# Fitting a nanobody to a Bacteroidales dehydratase

A strand phenylalanine, with valines and a leucine nearby, is the landmark of this site on 3-hydroxyacyl-[acyl-carrier-protein] dehydratase from Bacteroidales.

Target sequence: MELLNNFFTIKSVETAGESANYTVSLNAGHAIYKAHFPEMPVTPGVCIIQMAVELLSYQLEKKLNIQTIKNVKFLSVISPDETPEVGYSIQGVKEADGVVEAKVTVASGEKTFAKISLICKTA

Starting nanobody: EVQLVESGGGLVQAGGSLRLSCVASGIQYDLLYMAWYRQPPGNERDWVATIVEERIRYADSVKGRFTVSRDNAKNTLYLQMNSLEPEDTATYYCWDNMAQIWGQGTLVTVSS

The predicted pose of the binder on its target:
């Protein structure tokens, strides 16, 4: 499933050494937000993880598939109505033998929505 | 892999009570966005209640009779059903928005 330029778009990227901090914009009109809780659209957890993989893939200019979600913590829900732009901080990127590892923090200002540790394989 | 298993259904007399449980396995996160739905025999699946973080909403037909609660330490979502009526007869499903998955359902039959 590809979400980039459909479900979300990259607004900006700031790099510092080996880290990258993305600001992404969520498409609040996307069909994924047709929820059974009608006055509060919520970004599904699987989408939050897939966005991290797609940003890592964008950063490395490689197709990546999730091999293992080593660790994930969802600390708060992301509603595009409240948080139309979200920060993805990708750090600790390691690439060896067709395997890519990264740690991702999803946040806006002082609020952290998720922390994700990924293991992916190059396609 | 995330799986949801509902339990606690059964046969109950009108006016009675039941408590349903939905146990999540394979979860690496709190149950942030969960819902209960029900499917009466021969009908479409209807929304019953939703919990999103601290906010809870109920369908008008169950307000005041049903209560949703959550125990993240046990990865369990609950539905306490009081003052049951024959029209509450249905298969009850839990749904996890974060994982986009349904449970297998538990049948509740309310007799008059």
């Amino acid at each position: 499933m590809e979400l980039l330029n459909n479900f979300f778009t990259i607004k900006s990227v700031e790099t510092a050494g080996e880290s990258a901090n993305y600001t992404v914009s969520l498409n609040a009109g996307h069909a994924i937000y047709k929820a059974h809780f009608p006055e509060m659209p919520v970004t599904p957890g699987v989408c939050i993880i897939q966005m991290a993989v797609e940003l890592l893939s964008y950063q490395l200019e490689k197709k990546l598939n999730i091999q293992t979600i080593k660790n994930v913590k969802f600390l708060s829900v992301i509603s595009p109505d409240e948080t139309p732009e979200v920060g993805y901080s990708i750090q600790g990127v390691k690439e060896a033998d067709g395997v890519v590892e990264a740690k991702v923090t999803v946040a806006s200002g002082e609020k952290t929505f998720a922390k994700i540790s990924l293991i992916c394989k190059t396609a | 892999e995330v799986q949801l298993v509902e339990s606690g259904g059964g046969l109950v007399q009108a006016g009675g009570s039941l408590r349903l449980s939905c146990v999540a396995s394979g979860i690496q996160y709190d149950l942030l966005y969960m819902a209960w739905y029900r499917q009466p025999p021969g009908n479409e699946r209807d929304w019953v209640a939703t919990i999103v973080e601290e906010r809870i909403r109920y369908a008008d037909s169950v307000k005041g009779r049903f209560t949703v609660s959550r125990d993240n330490a046990k990865n369990t979502l609950y539905l306490q059903m009081n003052s049951l009526e024959p029209e509450d007869t249905a298969t009850y499903y839990c749904w996890d928005n974060m994982a986009q998955i349904w449970g297998q359902g538990t049948l509740v039959t309310v007799s008059s």

That residue is the target's Phe74, initially met by the binder's Tyr29 and Leu32 in CDR1 and Met98 in CDR3. Numbering is sequential along each chain, without an antibody scheme. All structures and binding outcomes here are predicted by computation, and none is measured.

## 1. Position 99

Phenylalanine in place of Ala99, in CDR3, is expected to enhance affinity and is kept. Alanine only grazes the target's Val46, whereas the ring lies against its Val72 and Phe74. Covering this hydrophobic strand surface probably outweighs the losses elsewhere, which include a salt bridge from binder Arg55 to target Glu82.

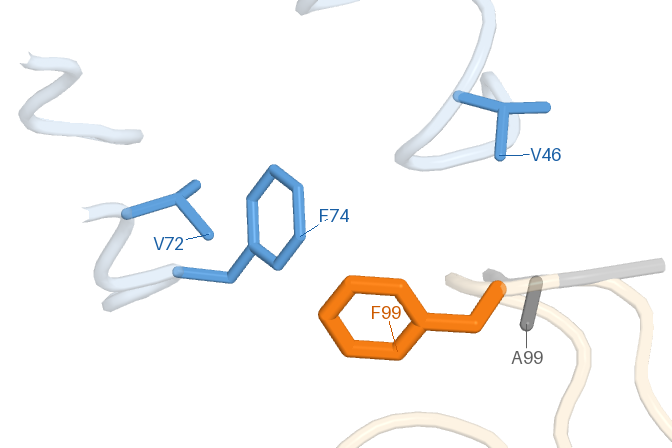
Phenylalanine in place of Ala99, with the old side chain gray, the new one orange, and target Val46, Val72 and Phe74 blue. The close-ups each come from a single predicted structure, whose polar contacts are dashed; the text counts only contacts that most of the models share.

## 2. Positions 32 and 99

With valine in place of Leu32 and isoleucine in place of Phe99, predicted affinity falls, so neither stays. Valine loses leucine's contact with target Ser76, and isoleucine reaches target Phe74 but not Val72. Both are still hydrophobic, which suggests that reach matters too.

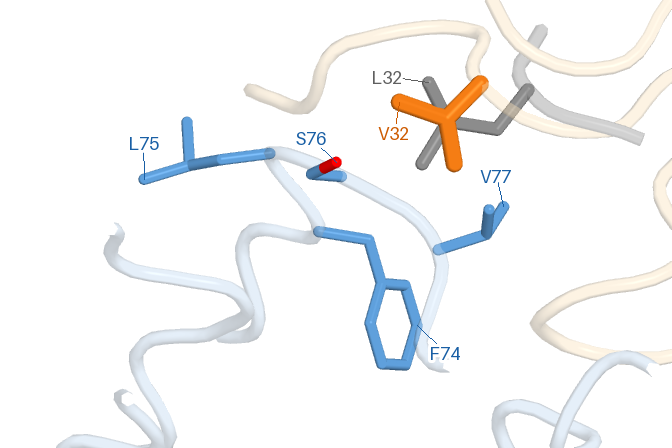
Valine in place of Leu32, beside target Phe74, Leu75, Ser76 and Val77.

## 3. Positions 28 and 56

Lysine in place of Gln28 with threonine in place of Ile56 is predicted to be about neutral, and the pair is not adopted. In CDR1, a faint touch on target Val72 becomes one on Lys73. Position 56 in CDR2 has no lasting contact either way, so there is apparently little to gain or lose.

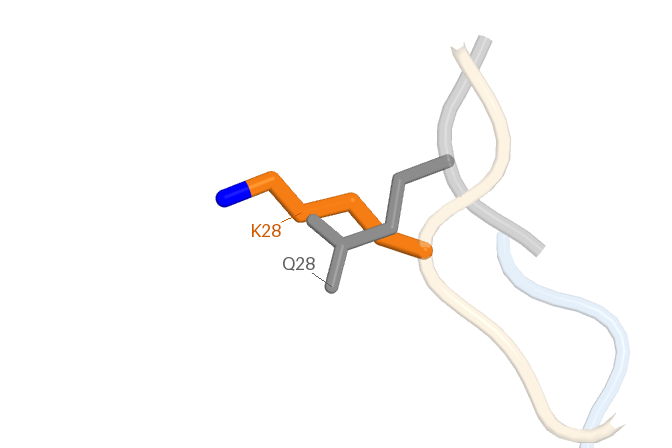
Lysine in place of Gln28, with no target residue near enough to draw.

## 4. Positions 52 and 57

Phenylalanine in place of Val52 plus tyrosine in place of Arg57, both in CDR2, ranks worse and is dropped. Beforehand, the valine rests against target Met40 and Val77, and the arginine against target Phe37. The variant cannot be placed reliably, so crowding by the new rings is only a guess.

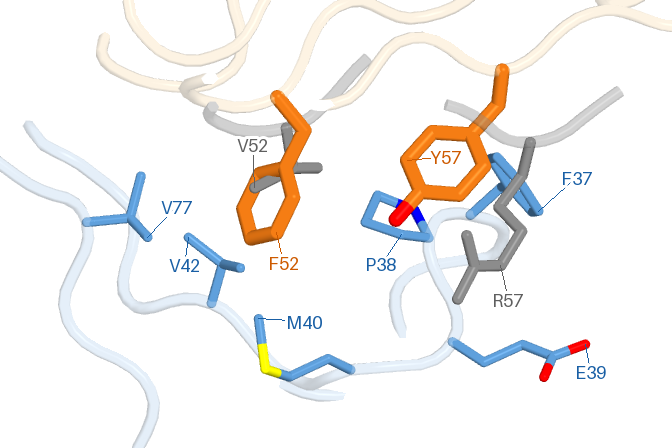
Phenylalanine in place of Val52 and tyrosine in place of Arg57, near target Phe37, Met40 and Val77.

## 5. Positions 52 and 99

A variant with alanine in place of Val52 and aspartate in place of Phe99 is predicted to bind more weakly and is set aside. Alanine merely brushes target Met40 and Val42, while aspartate gives up target Val72 and Phe74, a surface ill suited to a charge. Contacts regained elsewhere, including binder Arg55's salt bridge, apparently do not compensate.

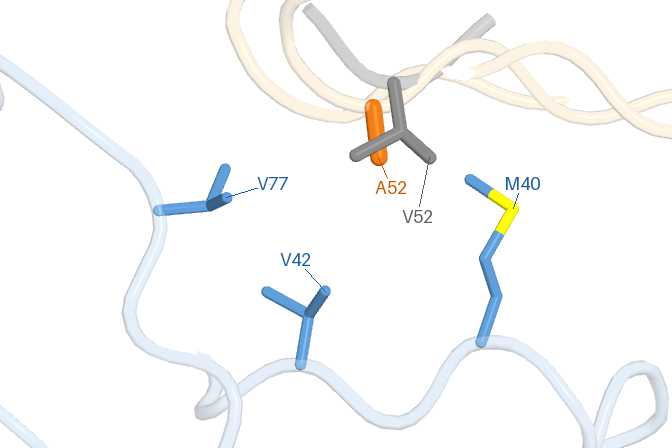
Alanine in place of Val52, with target Met40, Val42 and Val77.

## 6. Positions 33 and 53

Arginine in place of Tyr33 and glutamine in place of Glu53 are together expected to reduce affinity, so the originals remain. The CDR1 tyrosine leans on target Val42, and the CDR2 glutamate hydrogen-bonds to target Ser76 and the backbone of Val77. Changing their charges may disturb these contacts, but the new pose is too uncertain to tell.

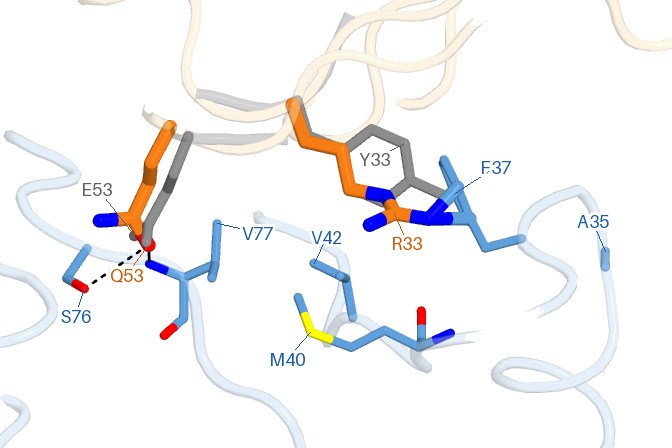
Arginine in place of Tyr33 and glutamine in place of Glu53, near target Val42, Ser76 and Val77.

## 7. Positions 52 and 53

Tyrosine in place of Val52 with histidine in place of Glu53 ranks far worse and is discarded. Both original residues touch target Val77, and no dependable pose emerges for the variant. Adjacent rings could plausibly crowd that loop and cost the glutamate's hydrogen bonds.

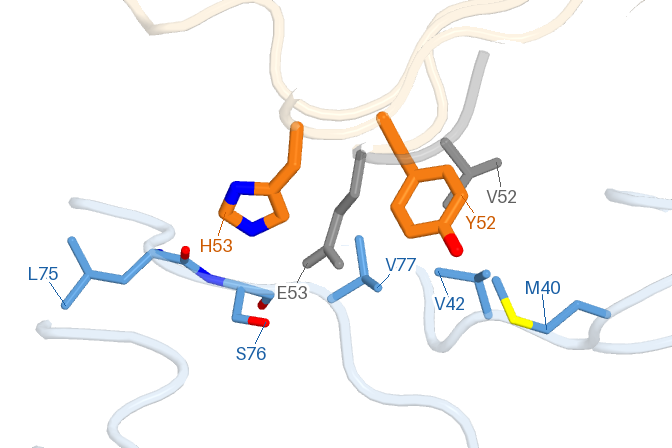
Tyrosine in place of Val52 and histidine in place of Glu53, near target Met40, Ser76 and Val77.

## 8. Positions 30 and 97

With proline in place of Asp30 and leucine in place of Asn97, predicted affinity rises, and both carry forward. In CDR1, proline skims target Phe74, where aspartate has no steady partner. In CDR3, leucine settles against target Val42 and Pro44, which asparagine hardly reaches, and binder Gln100 gains target Val46. A nonpolar side chain on a nonpolar loop is the likeliest explanation, though leucine is not tested alone.

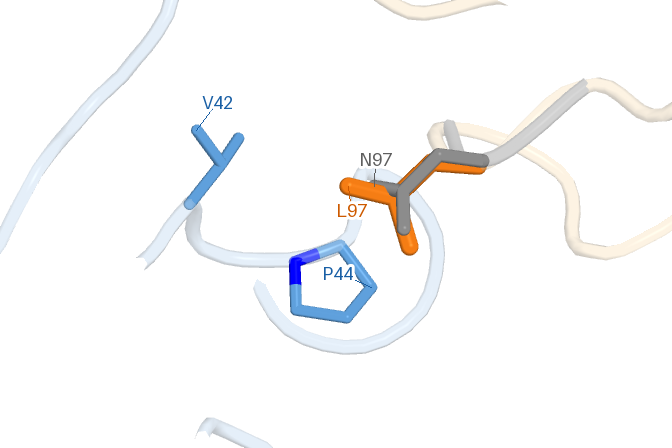
Leucine in place of Asn97, beside target Val42 and Pro44.

## 9. Positions 32 and 97

Phenylalanine in place of Leu32 plus histidine in place of Leu97 is predicted to be strongly deleterious, so both leucines stay. The first spans target Phe74 through Val77, and the second covers target Val42 and Pro44. Extra bulk and polarity may spoil those fits, but there is no trustworthy pose to check.

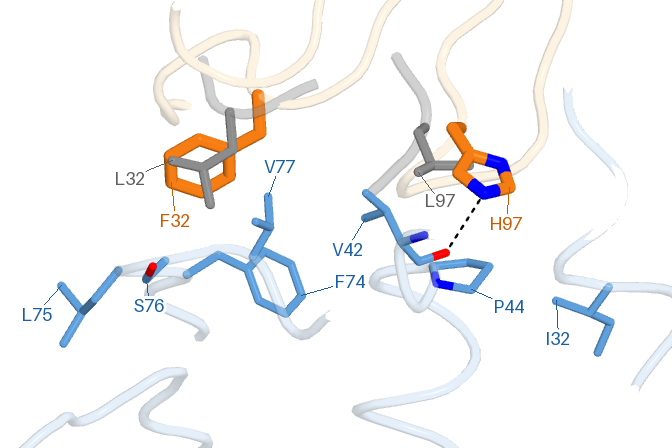
Phenylalanine in place of Leu32 and histidine in place of Leu97, near target Val42, Pro44, Phe74 and Val77.

## 10. Positions 30 and 57

Given arginine in place of Pro30 and alanine in place of Arg57, the nanobody is predicted to bind more tightly and becomes the best design so far. The new arginine exchanges proline's light touch for a hydrogen bond to the backbone of target Leu75. Alanine meets target Pro38, giving up contact with Phe37 and a salt bridge to Glu39, and binder Val52 also loses target Phe37. The hydrogen bond may offset these losses, although either replacement could drive the gain.

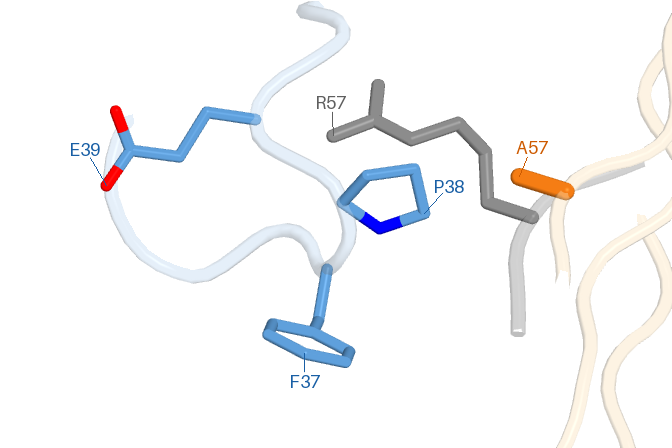
Alanine in place of Arg57, beside target Phe37, Pro38 and Glu39.

## 11. Positions 30 and 33

Asparagine in place of Arg30 with histidine in place of Tyr33 is expected to reduce affinity greatly and is not kept. The backbone hydrogen bond shifts from target Leu75 to Phe74. Histidine lets go of target Val42 and only grazes Val77, while binder Val52 loses target Met40. Looser hydrophobic packing probably contributes.

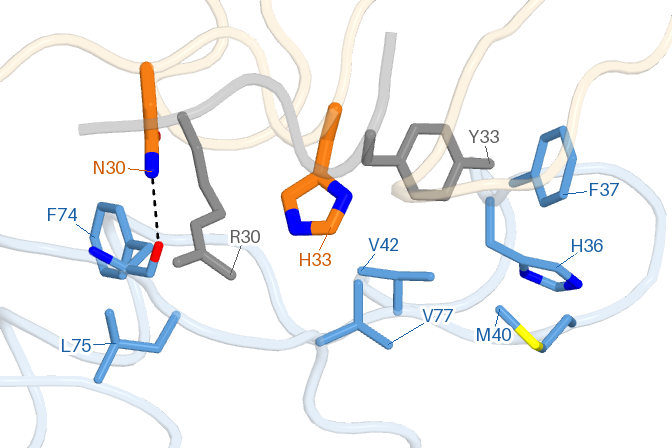
Asparagine in place of Arg30 and histidine in place of Tyr33, near target Val42, Phe74, Leu75 and Val77.

## 12. Positions 32 and 98

Phenylalanine in place of Leu32, now with proline in place of Met98, ranks far worse and is rejected. Methionine, like the leucine, touches target Phe74, and its backbone hydrogen-bonds to that of target Gly45 and Val46. Proline lacks an amide hydrogen and restricts the chain, so it might break this pairing. The pose is unresolved, however, and the phenylalanine could also be responsible.

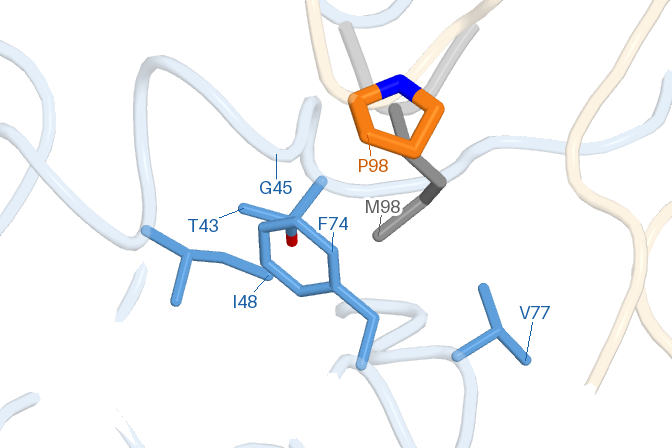
Proline in place of Met98, near target Thr43, Gly45 and Phe74.

## 13. Positions 53 and 99

With leucine in place of Glu53 and asparagine in place of Phe99, predicted affinity falls sharply, and neither is retained. No reliable complex is modelled. Chemically, leucine cannot copy glutamate's hydrogen bonds to target Ser76 and Val77, and asparagine seems a poor cover for target Val72 and Phe74.

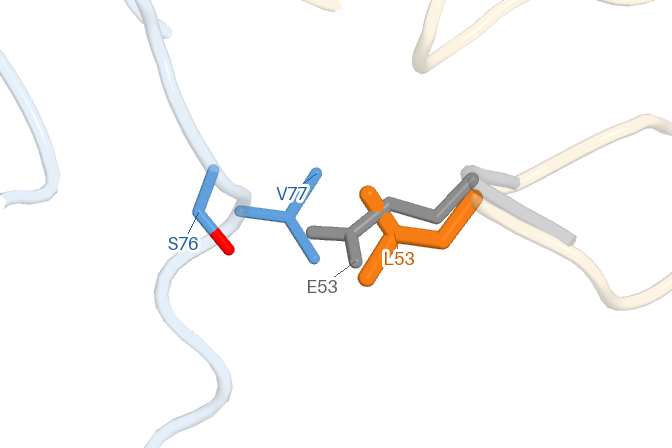
Leucine in place of Glu53, laid onto the earlier design's pose beside target Ser76 and Val77.

## 14. Positions 27 and 28

Methionine in place of Ile27 plus tryptophan in place of Gln28, both in CDR1, is predicted to be strongly beneficial and carries forward. Methionine keeps isoleucine's contact with target Val72 and extends to Ile69, perhaps because its longer, flexible chain can follow the strand. Neither glutamine nor tryptophan steadily touches the target, so the contacts do not fully explain so large a gain.

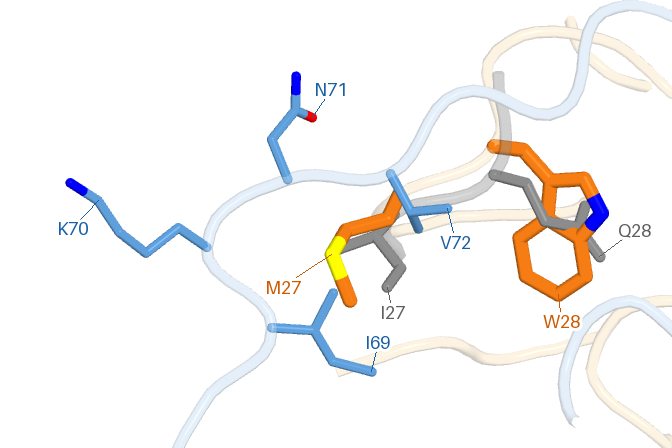
Methionine in place of Ile27 and tryptophan in place of Gln28, alongside target Ile69 through Val72.

## 15. Positions 30 and 99

Serine in place of Arg30 and histidine in place of Phe99 give a variant predicted to bind far more weakly, and it is dropped. Serine loses the hydrogen bond to target Leu75, and histidine holds target Phe74 but not Val72. Binder Met27 also loses target Ile69 and Val72, and binder Tyr29 loses target Lys73, suggesting loosening along the strand.

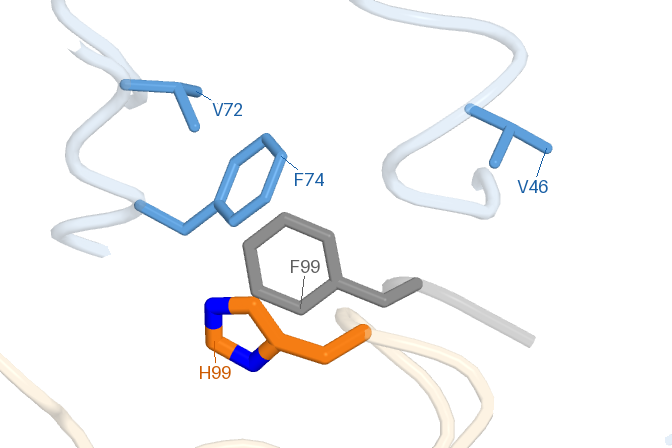
Histidine in place of Phe99, with target Val46, Val72 and Phe74.

## 16. Positions 30 and 97

Threonine in place of Arg30 with methionine in place of Leu97 ranks far worse, leaving the best design so far unchanged. Methionine preserves contact with target Val42 and Pro44, but threonine loses target Leu75. Binder Tyr29 parts from target Lys73 and Leu75, and binder Thr50 loses its hydrogen bond to target Phe37's backbone. This points toward position 30 without isolating it.

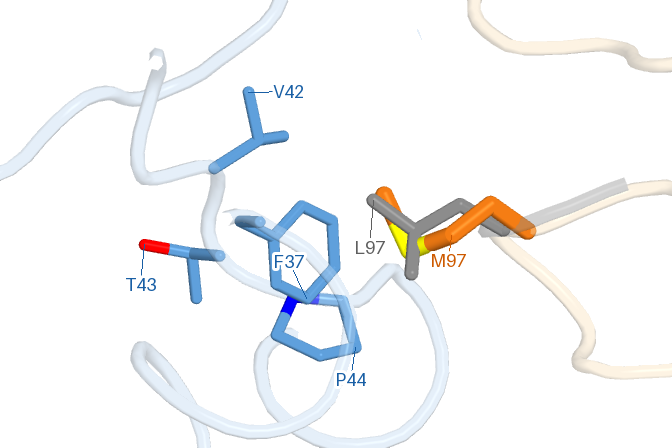
Methionine in place of Leu97, near target Phe37, Val42 and Pro44.

## What this target wants

The overall best design ranks far better than the start and carries Met27, Trp28, Arg30, Ala57, Leu97 and Phe99.

Final sequence: EVQLVESGGGLVQAGGSLRLSCVASGMWYRLLYMAWYRQPPGNERDWVATIVEERIAYADSVKGRFTVSRDNAKNTLYLQMNSLEPEDTATYYCWDLMFQIWGQGTLVTVSS

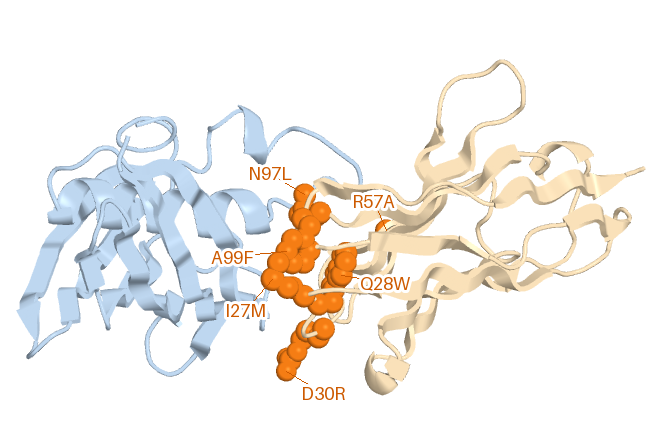
The final complex, with the target pale blue, the binder pale orange, and side chains that differ from the start as orange spheres.

The predictions favor hydrophobic cover from the target's Ile69 to Val77: methionine at binder position 27, leucine at 32 and phenylalanine at 99, the only replacement tested alone. They also favor medium-sized aliphatic residues, with binder Val52 against target Met40 and Val77, and binder Leu97 against target Val42 and Pro44. A small alanine suffices at 57, while Trp28 has no evident contact role.

The favored hydrogen bonds go to the target's backbone: from binder Arg30 to Leu75, from binder Glu53 to Val77, from binder Tyr33 and Thr50 to Phe37, and from binder Met98's main chain to Gly45 and Val46.

On the evidence of paired replacements, the predictions argue against rings or smaller side chains at 32 and 52, smaller or polar residues at 99, histidine at 97, proline at 98, shortening Arg30, and giving up Tyr33 or Glu53.